Scientist: Which surface of the target does this nanobody cover?

Colleague: A patch of loops, helices and strands on a GAF domain-containing protein from Alphaproteobacteria, mixing acidic side chains, prolines and hydrophobic residues. Every structure, gain and loss here is computed, not measured.

Scientist: Here is the target: MTDLNDNQEAVRIRRLHDIGILDTGRDAVFCGYAEEALTLFPGASIAAVTLVDTDRQWFKAVVGLEVRETPRGVSFCSHTIQSSGTMVVEDATKDERFADNPLVTSAPGIRFYAGVKLTSGIGALCVIGRKPRQATEAEMFRLEKLTQYVDIQLLAHGSLFNLR

And the starting binder, numbered sequentially rather than by antibody convention: DVQLVESGGGLVQPGGSLRLSCAASGDISRFNLMGWYRQAPGKQRELVATIYKRGSTDYADSVKGRFTISRDNAKNTVYLQMNSLRPEDTAVYYCNALTVDSFSDYTYYWGQGTLVTVSS

The two are predicted to dock like this:
Amino acid sequence: MTDLNDNQEAVRIRRLHDIGILDTGRDAVFCGYAEEALTLFPGASIAAVTLVDTDRQWFKAVVGLEVRETPRGVSFCSHTIQSSGTMVVEDATKDERFADNPLVTSAPGIRFYAGVKLTSGIGALCVIGRKPRQATEAEMFRLEKLTQYVDIQLLAHGSLFNLR
Amino acid sequence: DVQLVESGGGLVQPGGSLRLSCAASGDISRFNLMGWYRQAPGKQRELVATIYKRGSTDYADSVKGRFTISRDNAKNTVYLQMNSLRPEDTAVYYCNALTVDSFSDYTYYWGQGTLVTVSS
Repeated sequence: MTDLNDNQEAVRIRRLHDIGILDTGRDAVFCGYAEEALTLFPGASIAAVTLVDTDRQWFKAVVGLEVRETPRGVSFCSHTIQSSGTMVVEDATKDERFADNPLVTSAPGIRFYAGVKLTSGIGALCVIGRKPRQATEAEMFRLEKLTQYVDIQLLAHGSLFNLR
Repeated sequence: DVQLVESGGGLVQPGGSLRLSCAASGDISRFNLMGWYRQAPGKQRELVATIYKRGSTDYADSVKGRFTISRDNAKNTVYLQMNSLRPEDTAVYYCNALTVDSFSDYTYYWGQGTLVTVSS
């Protein structure tokens, strides 16, 4: 039996910290991607570029909220990074992973989530709604394409950070 | 103010088992979630297991199938049963609890940690 799961989280966190993106300021390019993601899903109210650290989910960009982070234990994206690449929750109250989540049982009352894992699993591009909703194949295809652009921006940021 | 005190750490051989306990000084039913983190020397801390207010659980992939989180509300105690231990499980294990009112309104409570060493 291999210990790949232990190695994978340690590697993931090392990659996240090495790019130097955490706790940086607002960036119009990342904000633009979050805004575009939100427009892809009529009826949704929140979109974010998230980075999943050891104990928190930090937002490089977020639309529909005025916060920069949440605890990791309430993060939907913390599940997305462990998926094969995407995660859709059509009604969080019906999903055993999330029905007991305080962001579902209390304010803001999350119901819908669609997320695409960033390359290296450091985070996700996601869209959140307060009403149950399906995600179509076309919507997910577009979200996946948009996530590729987010990946390019993160790679560029990491390259510039490491030259300093 | 609620205090969390971990116990049950120690030295164990690979393949062995340990049960960690986290005793709270107050009513644990008030927390939206409780859980265990671990931090190995020179490594970043990582989330291991979570138990939510209504009893659902979640695990890091690295421990799934080997570790079980549970709680006893009457004793105000959360447990982590660790089976099939490996050298990579060596770490200080921290209990935590969380109250969440909203995205921006939450409070963490942390214990002081208990050391688990898995070594032959």

Does the candidate with Gly55Ala and Ser56Glu, in CDR2, gain or lose affinity?

Colleague: It loses much of its predicted affinity. Both original residues hydrogen-bond to target Asp100, while the candidate has no reliable placement. Glutamate may repel that aspartate, or alanine may strain the turn; their effects can't be separated.

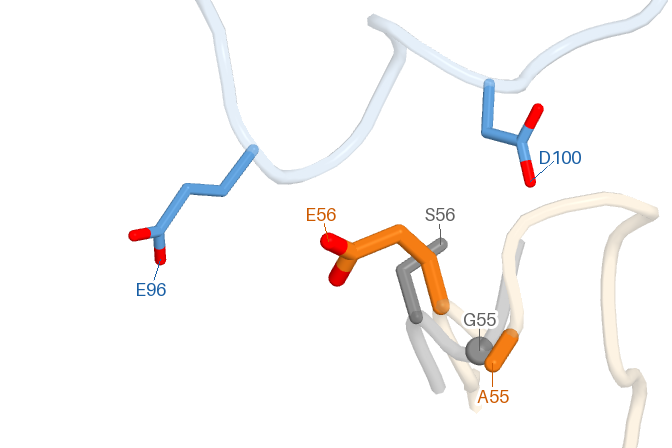
Gly55Ala and Ser56Glu near target Glu96 and Asp100, with old side chains gray, new ones orange and target residues blue. Here and below, any dashes link polar atoms that lie close in one sampled model; the text follows the consensus of the predictions, so the two can differ.

Scientist: Is it true that Phe103Thr, in CDR3, binds more poorly than the reference, our best design so far?

Colleague: Yes, predicted binding is far weaker. The phenylalanine nestles among target Leu65, Thr70, Leu103, Pro108 and Ile110. Threonine gives no dependable complex, probably being too small and polar for this hydrophobic pocket.

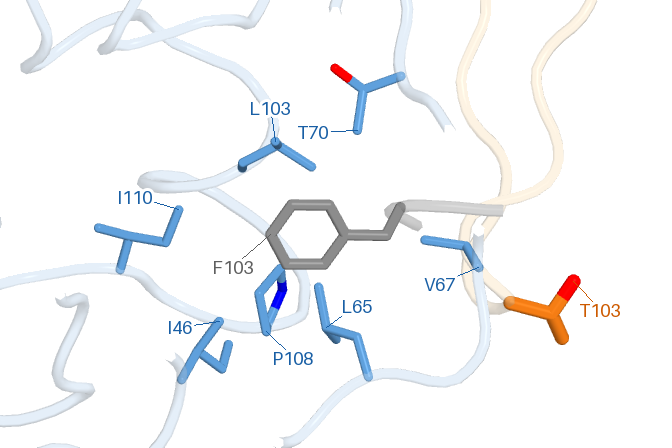
Phe103Thr laid onto the reference pose, among target residues including Leu65, Leu103 and Ile110.

Scientist: Do Leu33Phe in CDR1 and Tyr52Phe in CDR2 hurt binding?

Colleague: Yes, severely, in the prediction. Binder Leu33 touches target Gly73, while Tyr52 hydrogen-bonds to that glycine's backbone and lies against target Asp100, Asn101 and Pro102. The candidate's placement is uncertain; added bulk or the missing hydroxyl could be responsible.

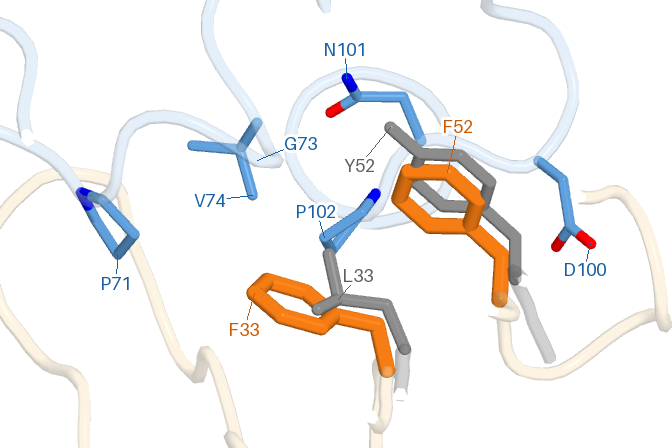
Leu33Phe and Tyr52Phe near target Gly73, Asp100 and Pro102.

Scientist: Do the CDR1 swaps Arg30Ser and Asn32Ser leave binding intact?

Colleague: Yes, and predicted binding improves greatly, making this the reference. Binder position 30 has no lasting contact before or after, and position 32 touches target Pro102 either way. The contacts don't explain the gain, and neither swap can be credited alone.

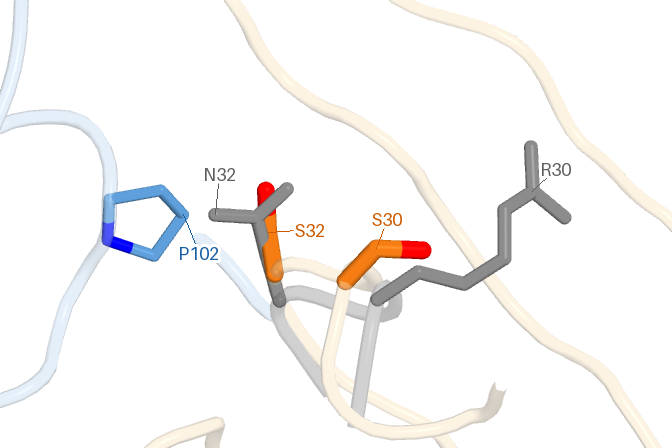
Arg30Ser and Asn32Ser with target Pro102.

Scientist: Does Ser56Arg gain or lose affinity?

Colleague: It loses predicted affinity. Serine's hydrogen bonds to target Asp100 give way to arginine's bonds with the backbone of target Glu96 and Arg97, and binder Tyr106 loses touch with target Thr70. The new bonds apparently don't compensate.

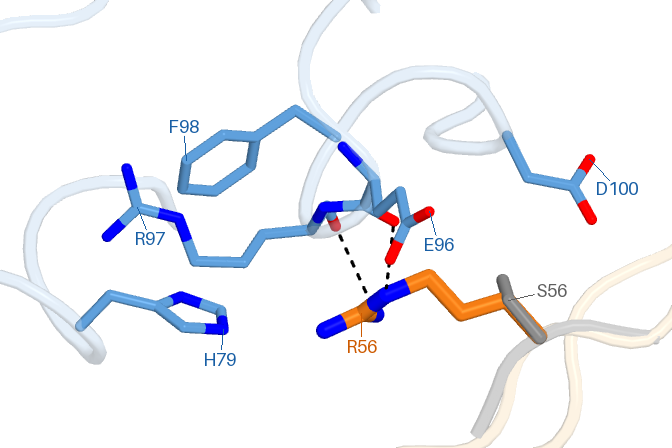
Ser56Arg near target Glu96, Arg97 and Asp100.

Scientist: Would you say Ser102Asp, in CDR3, binds more poorly than the reference?

Colleague: Yes, it is expected to bind far more poorly. Serine only grazes target Leu103 and Ala107, yet aspartate leaves no convincing complex. A charge beside those nonpolar residues may be costly.

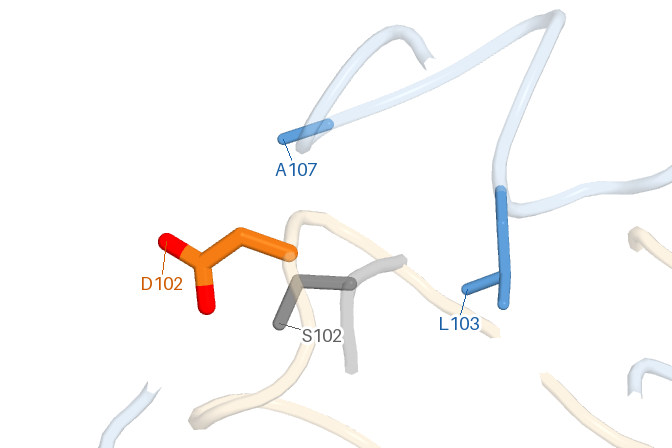
Ser102Asp beside target Leu103 and Ala107.

Scientist: Does Arg54Asn, in CDR2, hurt binding?

Colleague: Yes, modelled binding falls sharply. Arginine rests against target Asp100, and with asparagine the binder can't be placed reliably. A long, positive side chain plausibly suits that acidic neighbor better than a short, neutral one.

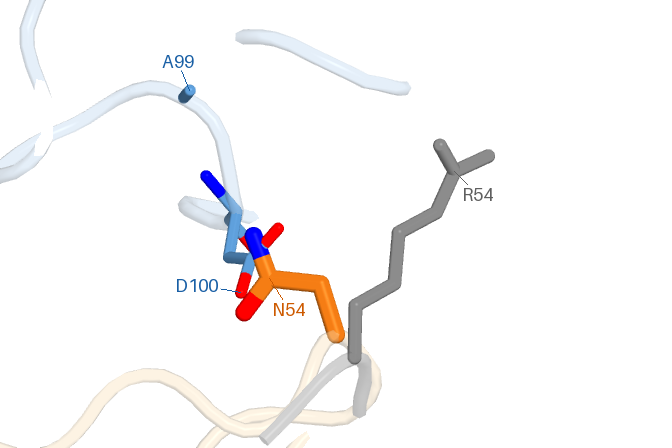
Arg54Asn laid onto the reference pose, with target Ala99 and Asp100.

Scientist: Does binding survive Asp58Leu, in CDR2, together with Phe103Trp?

Colleague: No, it is predicted to suffer heavily. Binder Asp58 hydrogen-bonds to target His79 and Phe103 occupies the pocket, whereas the candidate's contacts are uncertain. Leucine's side chain cannot make that bond, and tryptophan may be too large; either could matter.

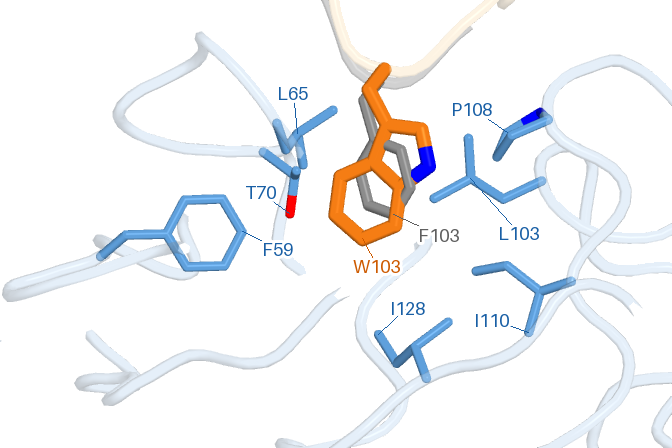
Phe103Trp among target residues including Leu65, Leu103, Pro108 and Ile110.

Scientist: Tell me whether Leu33Ser gains or loses affinity.

Colleague: Computed affinity drops steeply. Leucine sits against target Gly73, and serine yields no trustworthy arrangement. Glycine leaves its backbone exposed, and a medium-sized hydrophobic side chain may cover it better than a small polar one.

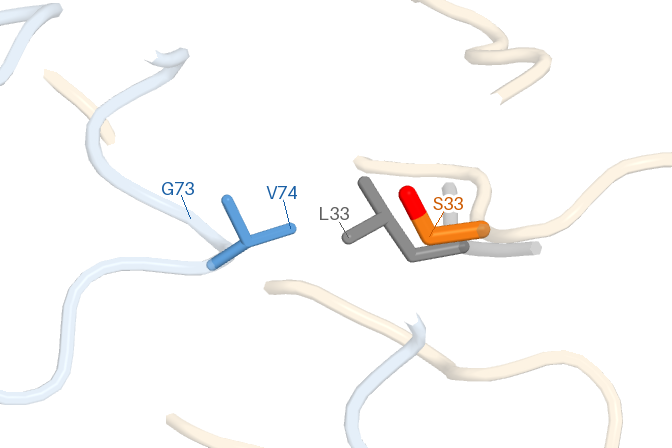
Leu33Ser beside target Gly73 and Val74.

Scientist: Is the candidate with Tyr52Asn and the CDR3 swap Val100Phe a poorer binder than the reference?

Colleague: Yes, far poorer, as modelled. Both original residues lean on target Pro102, and the tyrosine also bonds to target Gly73. No credible complex emerges afterward. Asparagine may lack the reach, or phenylalanine may crowd the proline.

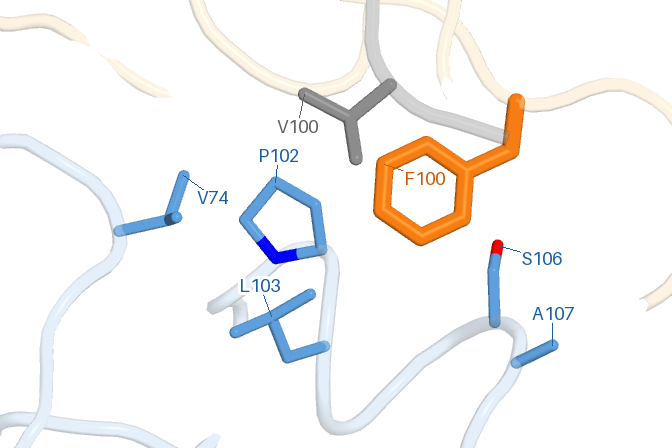
Val100Phe near target Val74, Pro102 and Leu103.

Scientist: Do Phe103Tyr and Tyr106Phe, both in CDR3, hurt binding?

Colleague: Yes, the predicted loss is large. Binder position 103 gives up its pocket contacts and merely brushes target Val67. Position 106 keeps target Thr70 and Pro71 and adds Val74 and Leu103. That suggests the pocket disfavors a hydroxyl, though neither swap is isolated.

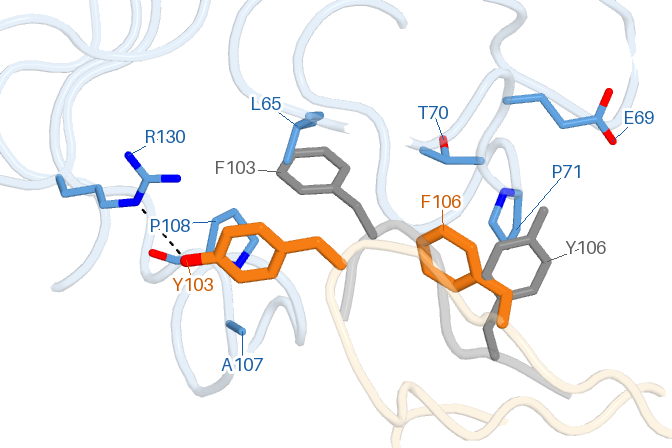
Phe103Tyr and Tyr106Phe near target Leu65, Thr70, Pro71 and Pro108.

Scientist: Does Asp101Arg, in CDR3, leave binding intact?

Colleague: Yes, and it improves predicted binding, so it joins the two serines in the reference. Aspartate skims target Ser106 and Ala107, and arginine skims only Ala107. The charge reversal might suit the target's acidic residues, but no direct contact explains the gain.

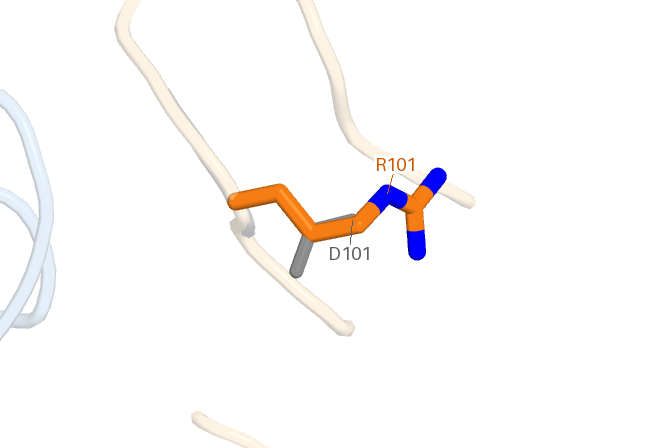
Asp101Arg, with no target residue close enough to be drawn.

Scientist: Does pairing Gly55Thr with Leu98Val, in CDR3, gain or lose affinity?

Colleague: It loses a great deal of computed affinity. Glycine's backbone bond to target Asp100 becomes a faint touch, while valine keeps leucine's contact with target Pro71. The binder shifts, and its framework loses contacts: Gln44 with target His17, and Glu46 and Leu47 with target Thr54. The turn may need glycine's flexibility, although the shorter valine could contribute.

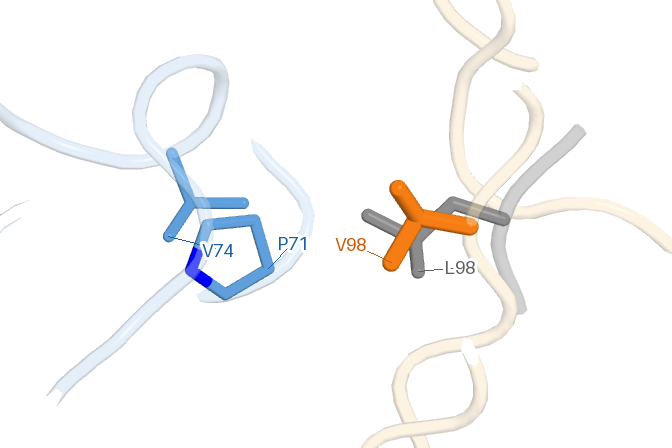
Leu98Val beside target Pro71 and Val74.

Scientist: In your opinion, does Asp58Leu with Phe103Tyr bind more poorly than the reference?

Colleague: Yes, expected binding is much weaker. The reference has the bond to target His79 and the filled pocket, while this candidate has no well-defined placement. Each swap also appears in another losing pair, but neither is tested alone.

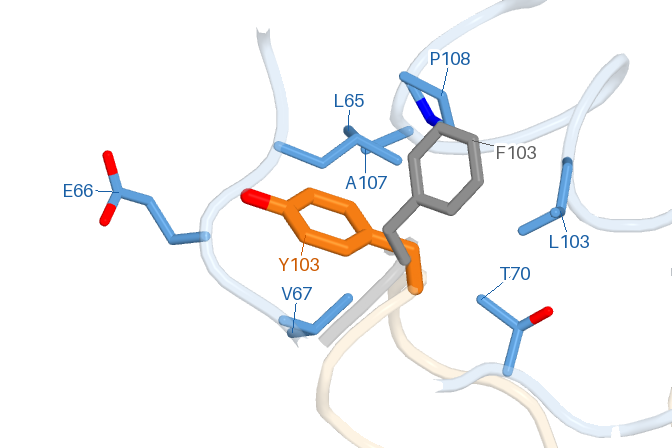
Phe103Tyr near target Leu65, Val67, Leu103 and Pro108.

Scientist: Does Tyr52Ser hurt binding?

Colleague: Yes, predicted binding weakens greatly. Serine still touches target Asp100 but loses the Gly73 bond and the Pro102 contact. Binder residues 54 to 56 also lose their backbone bonds to Asp100. Binder Leu33, Asp61 and Ser102 pick up target Gly73, Asn5 and Ala107 respectively, apparently without making up the loss. The tyrosine probably braces CDR2 against the target.

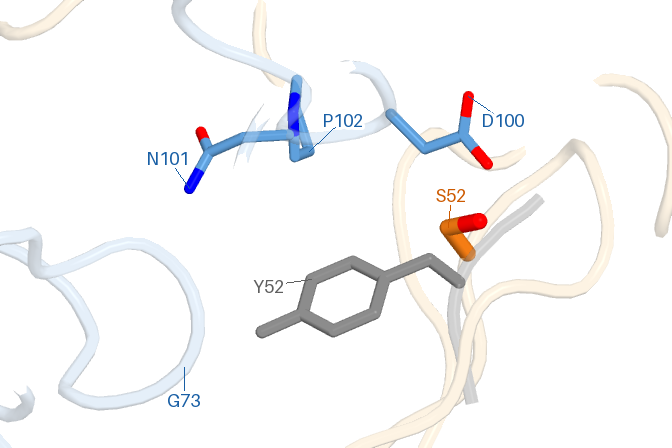
Tyr52Ser with target Gly73, Asp100, Asn101 and Pro102.

Scientist: Which design is best overall?

Colleague: The one carrying Arg30Ser, Asn32Ser and Asp101Arg. Its interface is modelled with confidence, and its predicted binding is far better than the start's.

Its sequence is: DVQLVESGGGLVQPGGSLRLSCAASGDISSFSLMGWYRQAPGKQRELVATIYKRGSTDYADSVKGRFTISRDNAKNTVYLQMNSLRPEDTAVYYCNALTVRSFSDYTYYWGQGTLVTVSS

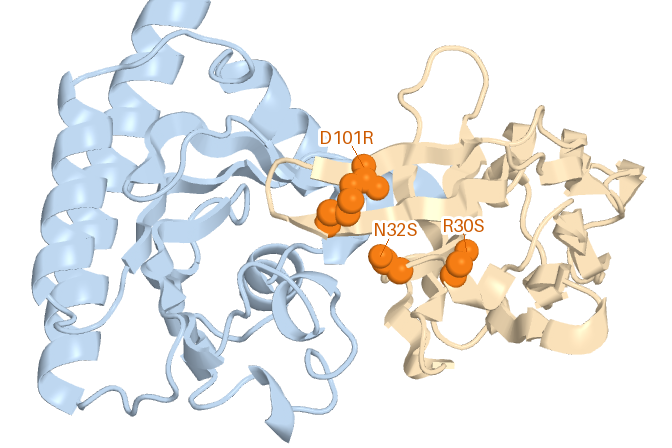
The final complex, with the target pale blue, the binder pale orange, and the Arg30Ser, Asn32Ser and Asp101Arg side chains as orange spheres.

Scientist: What does this target want from a binder?

Colleague: The predictions favor phenylalanine at binder position 103 for the hydrophobic pocket, and tyrosine at 52 to span target Gly73 and Pro102. They favor keeping binder Arg54, Gly55 and Ser56 around target Asp100, supplying a salt bridge, backbone hydrogen bonds and a small hydroxyl side chain. Leucine is preferred at 33, where it meets target Pro102 in the final design.

That design also covers target Pro71 and Pro102 with binder Leu98, Val100, Tyr106 and Tyr108, bonds Asp58 to target His79, and holds target Thr54 and Asp55 with its framework, though the separate worth of these contacts is untested.

The predicted gains come from the rim, with serines at binder positions 30 and 32 together and arginine at 101. The predictions argue against small polar replacements at 33, 52 and 103, asparagine at 54, arginine at 56 and aspartate at 102. Enlarging 55 or 103 also looks unfavorable, on the evidence of paired swaps only.